Interviewer: How does an antibody grip a surface where oily and aromatic side chains lie among charged ones? Our target is a helix-turn-helix transcriptional regulator from the Terrabacteria group.

Target: MKTRIRELRRFYGYNQTELARSIGKTMQAVSKYELDQVEPNIATLIKMANLFNVTIDYLVKRSDYINVNSTK

Starting antibody Fv: VH: QVQLVQSGAEVKKPGASVKVSCKGSGYDFSKFIIHWVRQAPGQRLEWIGEIKSWSGSAKYNQKFKGRVTLTVDISASTAYMELSSLRSEDTAVYYCARRTGFELFKIWGQGTLVTVSS VL: DVVMTQSPLSLPVTPGEPASISCRSSQSLLNELGVYLLNWYLQKPGQSPQLLIYGASNRASGVPDRFSGSGSGTDFTLKISRVEAEDVGVYYCMQYLESPFTFGQGTKVEIK

Here is the predicted structure of the unmutated complex.
Amino acid sequence: MKTRIRELRRFYGYNQTELARSIGKTMQAVSKYELDQVEPNIATLIKMANLFNVTIDYLVKRSDYINVNSTK
Amino acid sequence: QVQLVQSGAEVKKPGASVKVSCKGSGYDFSKFIIHWVRQAPGQRLEWIGEIKSWSGSAKYNQKFKGRVTLTVDISASTAYMELSSLRSEDTAVYYCARRTGFELFKIWGQGTLVTVSS
Amino acid sequence: DVVMTQSPLSLPVTPGEPASISCRSSQSLLNELGVYLLNWYLQKPGQSPQLLIYGASNRASGVPDRFSGSGSGTDFTLKISRVEAEDVGVYYCMQYLESPFTFGQGTKVEIK
């Protein structure tokens, strides 16, 4: 899996429709992101990262650190 | 600045009901889940339940089943907790808190003291 | 319900000295993200709880780096490298893997 979108969505207690509403997308688009069928554009990744309060790197599995400011 | 501001202290008799309000400001109220937590004097914190602000869908700690109702008024950016059939054991400070990502719970209301006495 | 057990329940400290608080859960707190869903809070006298540590080991924003969290599985520890006078209060662990969310008994940290 290339992203943590599904896991983060479930962790925050959102269904796919609720996430889609929060980021200005359809539920079908969110489903495709989670199945790695469509890559979100950068603007959509920023919206999700802000909603989940994580870095884009964490969201797309480039980092295991949830937030850069939490490391010392 | 993100805030949760709760209604003032209440004194109630056993058997009555209380409704505590929690007004959110400085953020989009409709995008977050509000939790309710209480603390009786000298006791640990106790989770009551949560409510999705956008739908009114709620989950409850089974300990309070049948006595607690959580509601929201989206247009007022306000969540409510109503506790019925009050007992002296329900004397506690009641908090609302917002889920903020992994930083759950970073944002808390100031607390509402509910005193149940004869 | 997941049972959370803290020790010690009372912790008198001298300012400048380290402090360590233990929290044990009745089951593993590991979620599908590989994160232990265990948070630490400080409740100062007369105040709402404040978040210190989330996900067992991550400092919340604005929390001094003298606070650190560690642990895995069912055993978790909060450490204060040098206790300051402002650190007095009751410390709670909380699990949020399963509903209902549950707290430990609290550890009262006070200056001796």
């Amino acid at each position: 899996m290339k992203t943590r979108i599904r896991e983060l969505r479930r962790f925050y207690g959102y269904n796919q429709t609720e996430l889609a509403r929060s980021i200005g997308k359809t539920m079908q688009a969110v489903s495709k992101y989670e199945l790695d069928q469509v890559e979100p554009n950068i603007a959509t990744l920023i919206k999700m990262a802000n909603l989940f309060n994580v870095t884009i790197d964490y969201l797309v599995k480039r980092s295991d650190y949830i937030n850069v400011n939490s490391t010392k | 600045q993100v805030q949760l501001v709760q209604s003032g202290a209440e004194v109630k008799k056993p058997g009555a009901s209380v409704k505590v309000s929690c007004k959110g400001s400085g953020y989009d109220f409709s995008k977050f889940i509000i939790h309710w937590v209480r603390q009786a004097p000298g006791q640990r914190l106790e989770w009551i339940g949560e409510i999705k602000s956008w739908s009114g869908s709620a989950k409850y700690n089974q300990k309070f089943k049948g006595r607690v109702t959580l509601t929201v008024d989206i247009s007022a950016s306000t969540a409510y907790m109503e506790l019925s059939s009050l007992r002296s054991e329900d004397t506690a400070v009641y908090y609302c808190a917002r889920r903020t990502g992994f930083e759950l719970f970073k944002i808390w209301g100031q607390g509402t003291l509910v005193t149940v006495s004869s | 319900d997941v049972v959370m057990t803290q020790s010690p329940l009372s912790l008198p400290v001298t300012p400048g000295e380290p402090a360590s608080i233990s929290c044990r859960s009745s089951q593993s707190l590991l979620n599908e993200l590989g994160v232990y869903l265990l948070n630490w809070y400080l409740q100062k006298p007369g105040q709402s709880p404040q978040l210190l540590i989330y996900g067992a080991s991550n400092r919340a924003s604005g929390v001094p780096d003298r606070f650190s969290g560690s642990g895995s599985g069912t055993d978790f520890t909060l450490k204060i490298s040098r206790v300051e006078a402002e650190d007095v209060g009751v410390y709670y662990c909380m699990q949020y893997l399963e509903s209902p969310f549950t707290f430990g008994q609290g550890t009262k940290v006070e200056i001796k």

Designer: It must cover nonpolar groups without stranding polar ones away from water. Every structure and binding effect here is computed, not measured. Numbering is sequential along each chain; antibody residues carry VH or VL, and the rest are the target's.

Interviewer: Start with VH Trp54Ser and VL Tyr54Ile. The tryptophan lies against Tyr14 and hydrogen-bonds to Glu18; the tyrosine touches Ile66.

Designer: This variant is predicted to diminish binding, and no reliable pose emerges. The smaller side chains probably cover less surface.

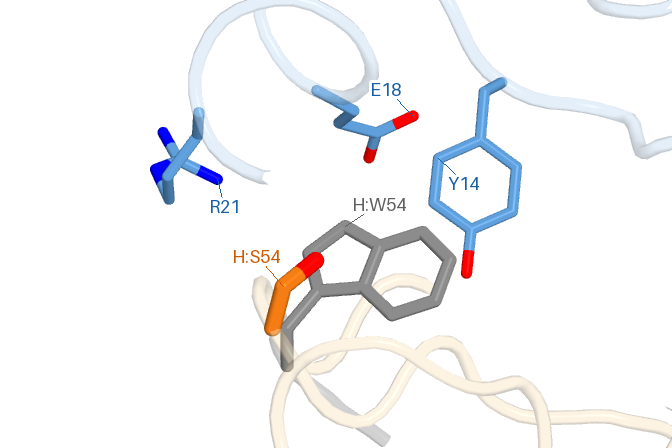
VH Trp54Ser near Tyr14 and Glu18, with the old side chain gray, the new orange and target residues blue. Only one of the repeated predictions is pictured each time, with dashes for its possible hydrogen bonds; some don't hold up in repeat predictions, and the text doesn't count them.

Interviewer: What about VH Phe102Met with VL Leu37Gln? The phenylalanine, in CDR-H3, nestles among Leu8, Phe11, Val54 and Ile66; the leucine also meets Phe11.

Designer: Predicted binding diminishes sharply, with no trustworthy pose. Both substitutions may disturb the nonpolar enclosure around Phe11.

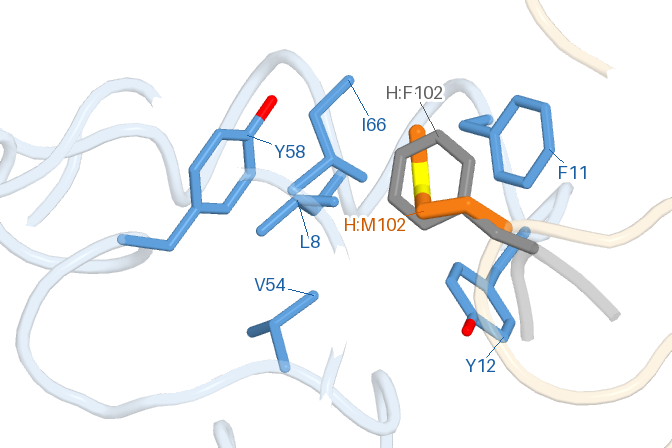
VH Phe102Met beside Leu8, Phe11 and Ile66.

Interviewer: And VH Phe102Met with VL Leu33Phe, whose leucine touches Arg4, Glu7, Leu8 and Phe11?

Designer: That is predicted to diminish binding. The pose shifts, methionine misses Val54, and VL Phe33 reaches only Arg6 and Glu7, suggesting a looser fit over the hydrophobic patch.

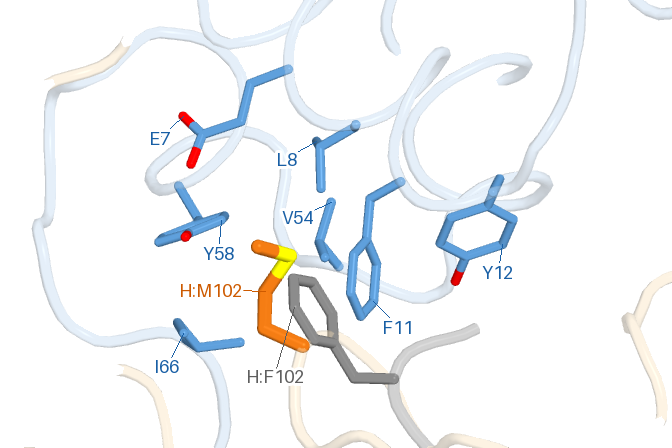
VH Phe102Met among Leu8, Phe11 and Val54.

Interviewer: Suppose VH Phe102Thr accompanies VL Asn58Asp, where asparagine grazes Ile66?

Designer: Binding is predicted to diminish greatly. The pose is uncertain, but small, polar threonine seems a poor replacement for a hydrophobic ring.

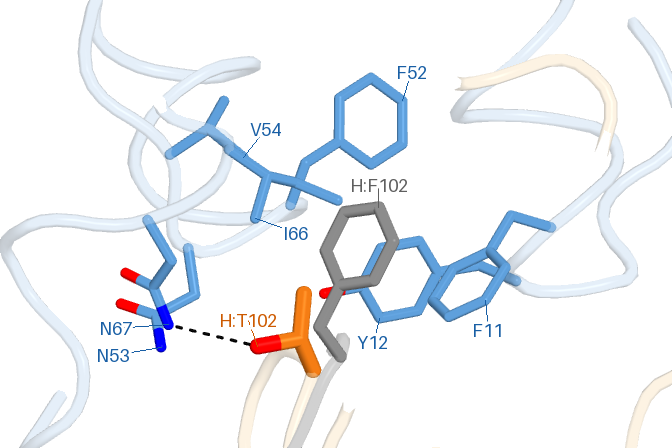
VH Phe102Thr near Phe11, Val54 and Ile66.

Interviewer: At those same positions, VH Phe102Met and VL Asn58Thr?

Designer: The pair diminishes predicted binding and yields no dependable structure. Flexible methionine may keep the ring's oiliness without supplying its shape.

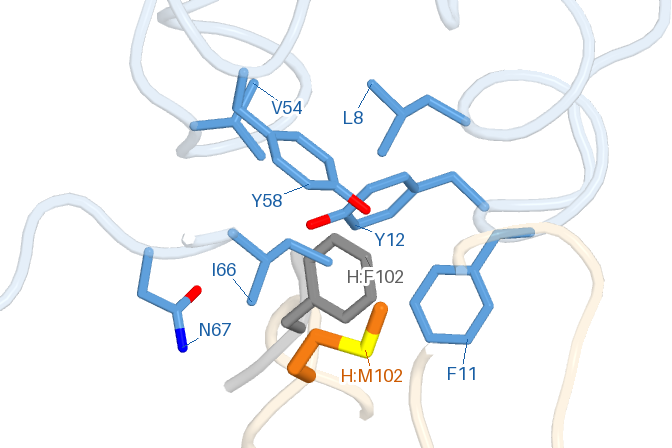
VH Phe102Met with Leu8, Phe11 and Ile66.

Interviewer: VH Arg99 hydrogen-bonds to the Phe11 backbone. What of VH Arg99Ser with VH Phe102Leu?

Designer: They are predicted to diminish binding steeply. With the pose unresolved, I can only suspect the loss of both that bond and the ring.

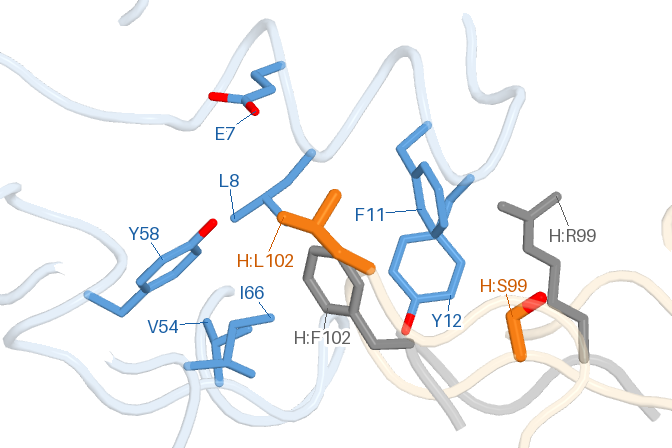
VH Phe102Leu and VH Arg99Ser around Phe11 and Tyr12.

Interviewer: Take VH Arg99Met with VH Lys31Leu. That CDR-H1 lysine bonds to Tyr14 through its own backbone.

Designer: This is predicted to boost binding and becomes the running best. Leucine keeps the backbone bond and adds Ser22; methionine trades arginine's bond for packing against Phe11 and Tyr12, although VL Leu33 loses Phe11. Added nonpolar contact plausibly helps, through either substitution or both.

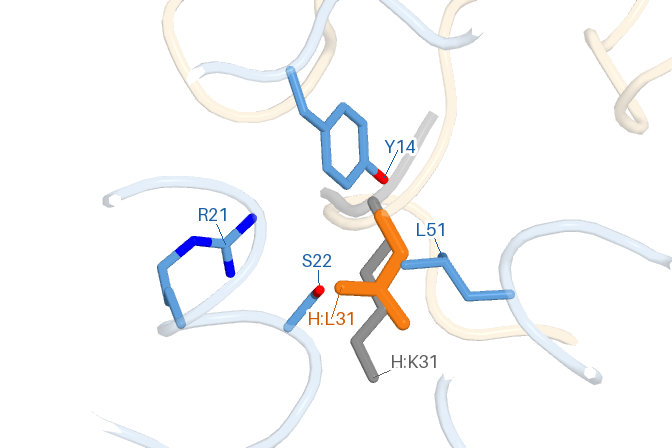
VH Lys31Leu beside Tyr14 and Ser22.

Interviewer: In CDR-H2, VH Lys52Leu and VH Trp54His? The lysine bonds to the Gly13 backbone and forms a salt bridge with Glu18; the tryptophan covers Tyr14 and Glu18.

Designer: Modelled binding diminishes sharply. In a shifted pose, leucine meets Tyr14 and Glu18, while histidine rests on Arg21. Leaving Glu18 without its positive partner is probably costly.

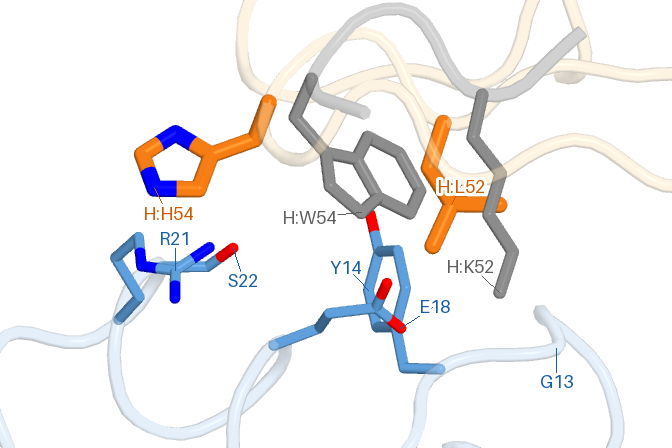
VH Trp54His and VH Lys52Leu near Tyr14, Glu18 and Arg21.

Interviewer: How about VH Met99Val with VH Phe102Met, replacing two neighbours of Phe11?

Designer: That is predicted to diminish binding greatly, leaving no convincing pose. Valine may be too short for Phe11 and Tyr12, but the missing ring confounds that reading.

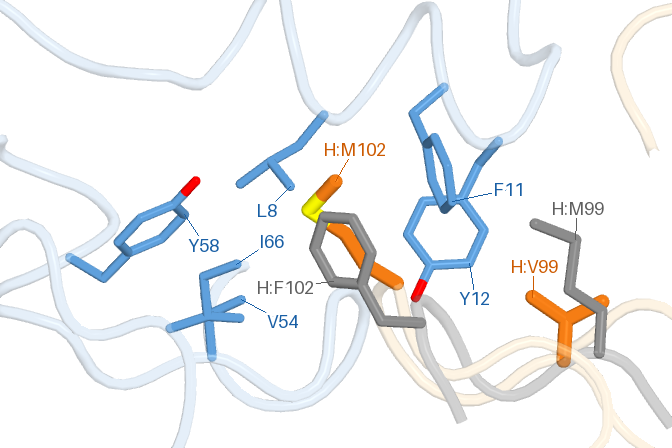
VH Phe102Met and VH Met99Val by Leu8, Phe11 and Tyr12.

Interviewer: VH Thr100 rests against Asn53, and VH Glu103 hydrogen-bonds to it. What do VH Thr100Asp and VH Glu103Gln do?

Designer: Together they boost predicted binding and join the running best. Aspartate keeps the contact and adds a backbone hydrogen bond to Asn53, which glutamine merely brushes. Relocating the negative charge may seat the loop better.

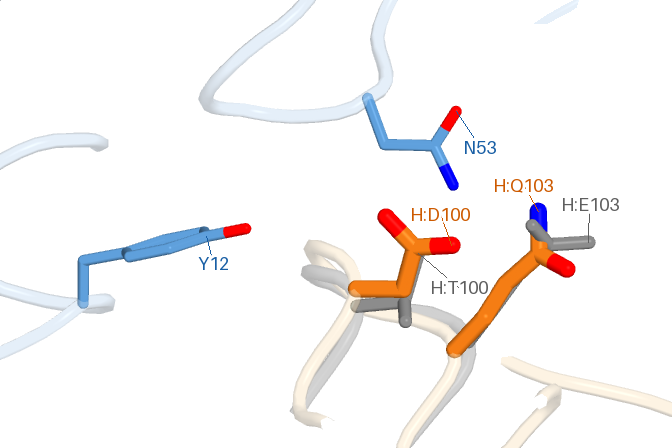
VH Thr100Asp and VH Glu103Gln with Tyr12 and Asn53.

Interviewer: Consider VH Phe102Tyr and VH Leu104Val. The ring now touches Leu8, Phe11 and Ile66; the leucine skims Phe11.

Designer: Binding is predicted to diminish markedly. Tyrosine adds Tyr58 and valine still skims Phe11, but VH Asp100 loses its backbone bond. Accommodating the hydroxyl might strain the loop.

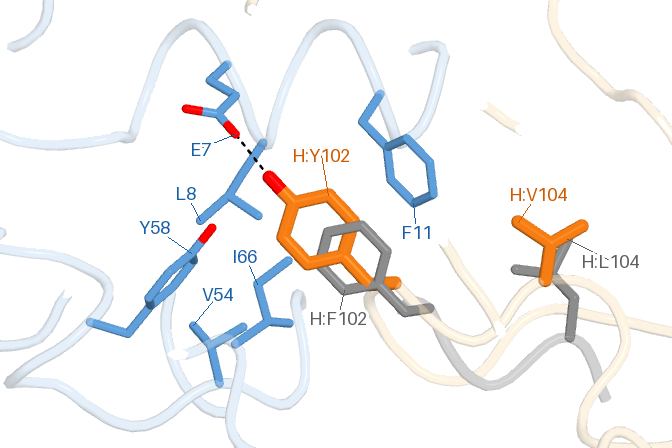
VH Phe102Tyr and VH Leu104Val near Phe11, Tyr58 and Ile66.

Interviewer: And the reversions VH Met99Arg and VH Gln103Glu, beside Phe11 and Tyr12, and Asn53, respectively?

Designer: They are predicted to diminish binding. Hydrogen bonds to Phe11 and Asn53 return, and arginine engages Tyr12; VL Leu33 regains Phe11 but loses Arg4 and Leu8. Perhaps the bonds don't repay stripping water from charged groups.

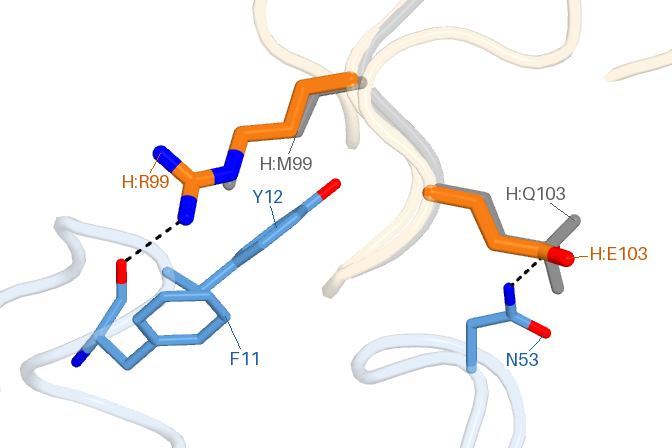
VH Met99Arg and VH Gln103Glu beside Phe11, Tyr12 and Asn53.

Interviewer: What about VH Leu31Lys and VH Asp100Thr? Leucine touches Ser22, and aspartate holds Asn53.

Designer: Computed binding diminishes steeply. The Ser22 contact and the backbone bond to Asn53 both vanish, suggesting that at least one matters.

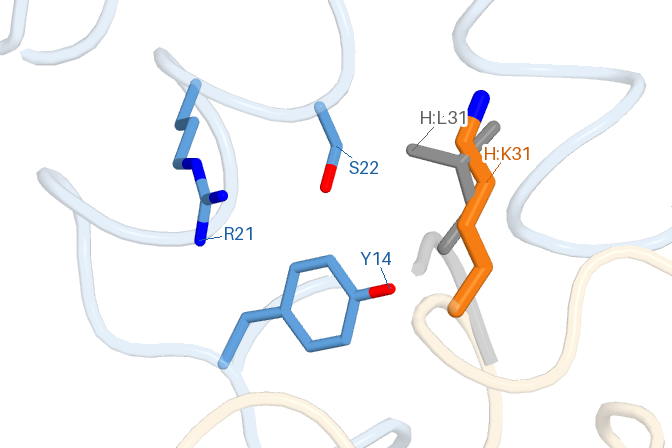
VH Leu31Lys near Tyr14, Arg21 and Ser22.

Interviewer: Then VH Asp100Leu, again at Asn53, with VL Asn58Asp, whose asparagine now hydrogen-bonds to Ser70?

Designer: This variant is predicted to diminish binding greatly. The Ser70 contacts persist, while leucine touches Asn53 without the backbone bond. That loss may be responsible, or the new VL charge.

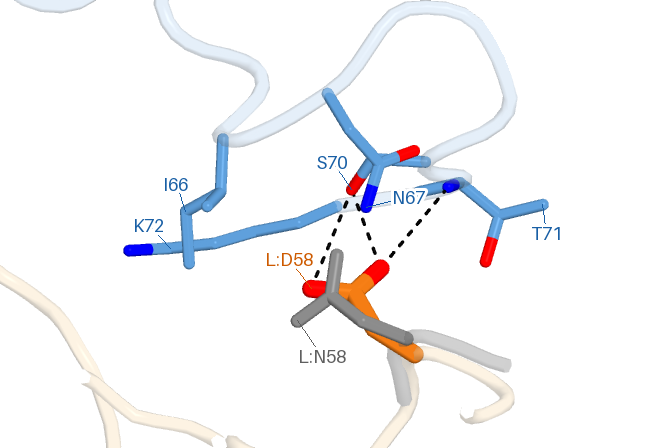
VL Asn58Asp beside Ile66 and Ser70.

Interviewer: How do VH Phe32Tyr and VH Trp54Phe fare? The phenylalanine has no consistent contact; the tryptophan spans Tyr14, Glu18 and Arg21.

Designer: They are predicted to boost binding, and the running best takes both. VH Tyr32 lightly brushes Tyr12, Tyr14, Asn50 and Leu51, VH Phe54 keeps only Arg21, and VH Ile33 gains Tyr12 and Tyr14. The smaller ring may let CDR-H1 settle closer, though neither substitution is isolated.

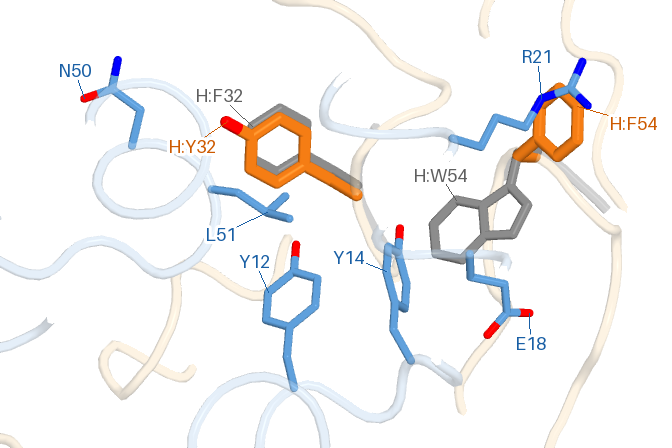
VH Trp54Phe and VH Phe32Tyr around Tyr12, Tyr14 and Arg21.

Interviewer: And VH Met99Arg with VH Phe102Pro, where both existing residues lean on Phe11?

Designer: Predicted binding diminishes sharply, without a credible pose. Proline removes the aromatic ring and may bend CDR-H3, while arginine restores a charge beside nonpolar surface.

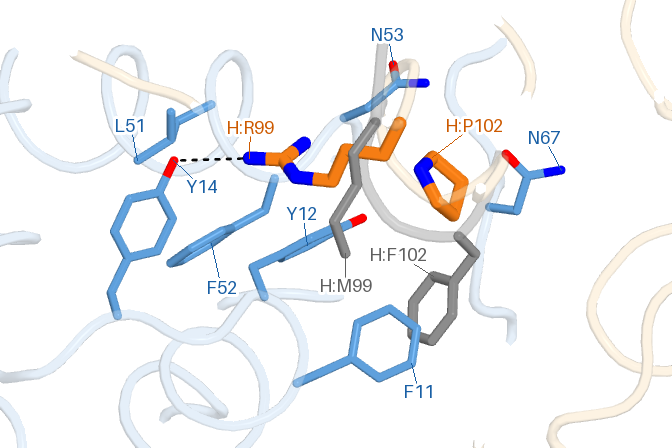
VH Phe102Pro and VH Met99Arg near Phe11, Tyr12 and Asn53.

Interviewer: Which design comes out best overall?

Designer: The one carrying Lys31Leu, Phe32Tyr, Trp54Phe, Arg99Met, Thr100Asp and Glu103Gln, all in VH. Together they are predicted to boost binding greatly over the start, with a confidently modelled interface.

Final design: VH: QVQLVQSGAEVKKPGASVKVSCKGSGYDFSLYIIHWVRQAPGQRLEWIGEIKSFSGSAKYNQKFKGRVTLTVDISASTAYMELSSLRSEDTAVYYCARMDGFQLFKIWGQGTLVTVSS VL: DVVMTQSPLSLPVTPGEPASISCRSSQSLLNELGVYLLNWYLQKPGQSPQLLIYGASNRASGVPDRFSGSGSGTDFTLKISRVEAEDVGVYYCMQYLESPFTFGQGTKVEIK

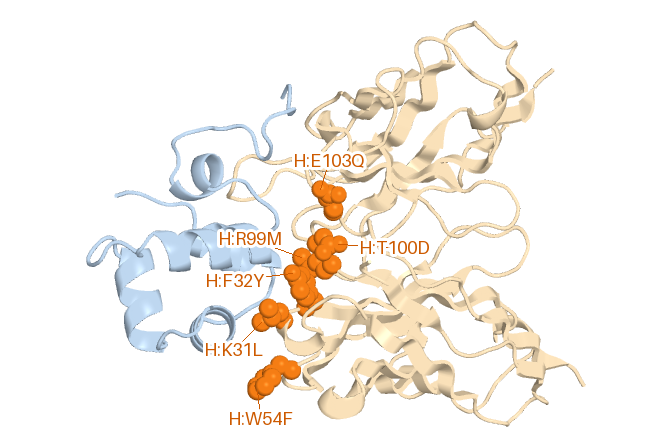
The whole final complex, with the target pale blue, the binder pale orange and side chains that differ from the start as orange spheres.

Interviewer: So what does this target want from a binder?

Designer: The predictions favor a nonpolar enclosure around Phe11, built from VH Phe102, VH Met99, VL Leu37 and VL Tyr96, with VH Phe102 also covering Leu8 and Ile66. Around it they favor complementary charges, VH Lys52 against Glu18 and VL Glu32 against Arg10, although the latter is never varied. Elsewhere they prefer aspartate at VH 100 with its backbone bond to Asn53, leucine at VH 31 against Ser22, and phenylalanine at VH 54 alongside tyrosine at VH 32.

They argue against replacing VH Phe102, even with tyrosine, restoring arginine at VH 99, or leaving Glu18 unpaired. Because every substitution comes with a partner, these preferences are firmer for combinations than for single residues.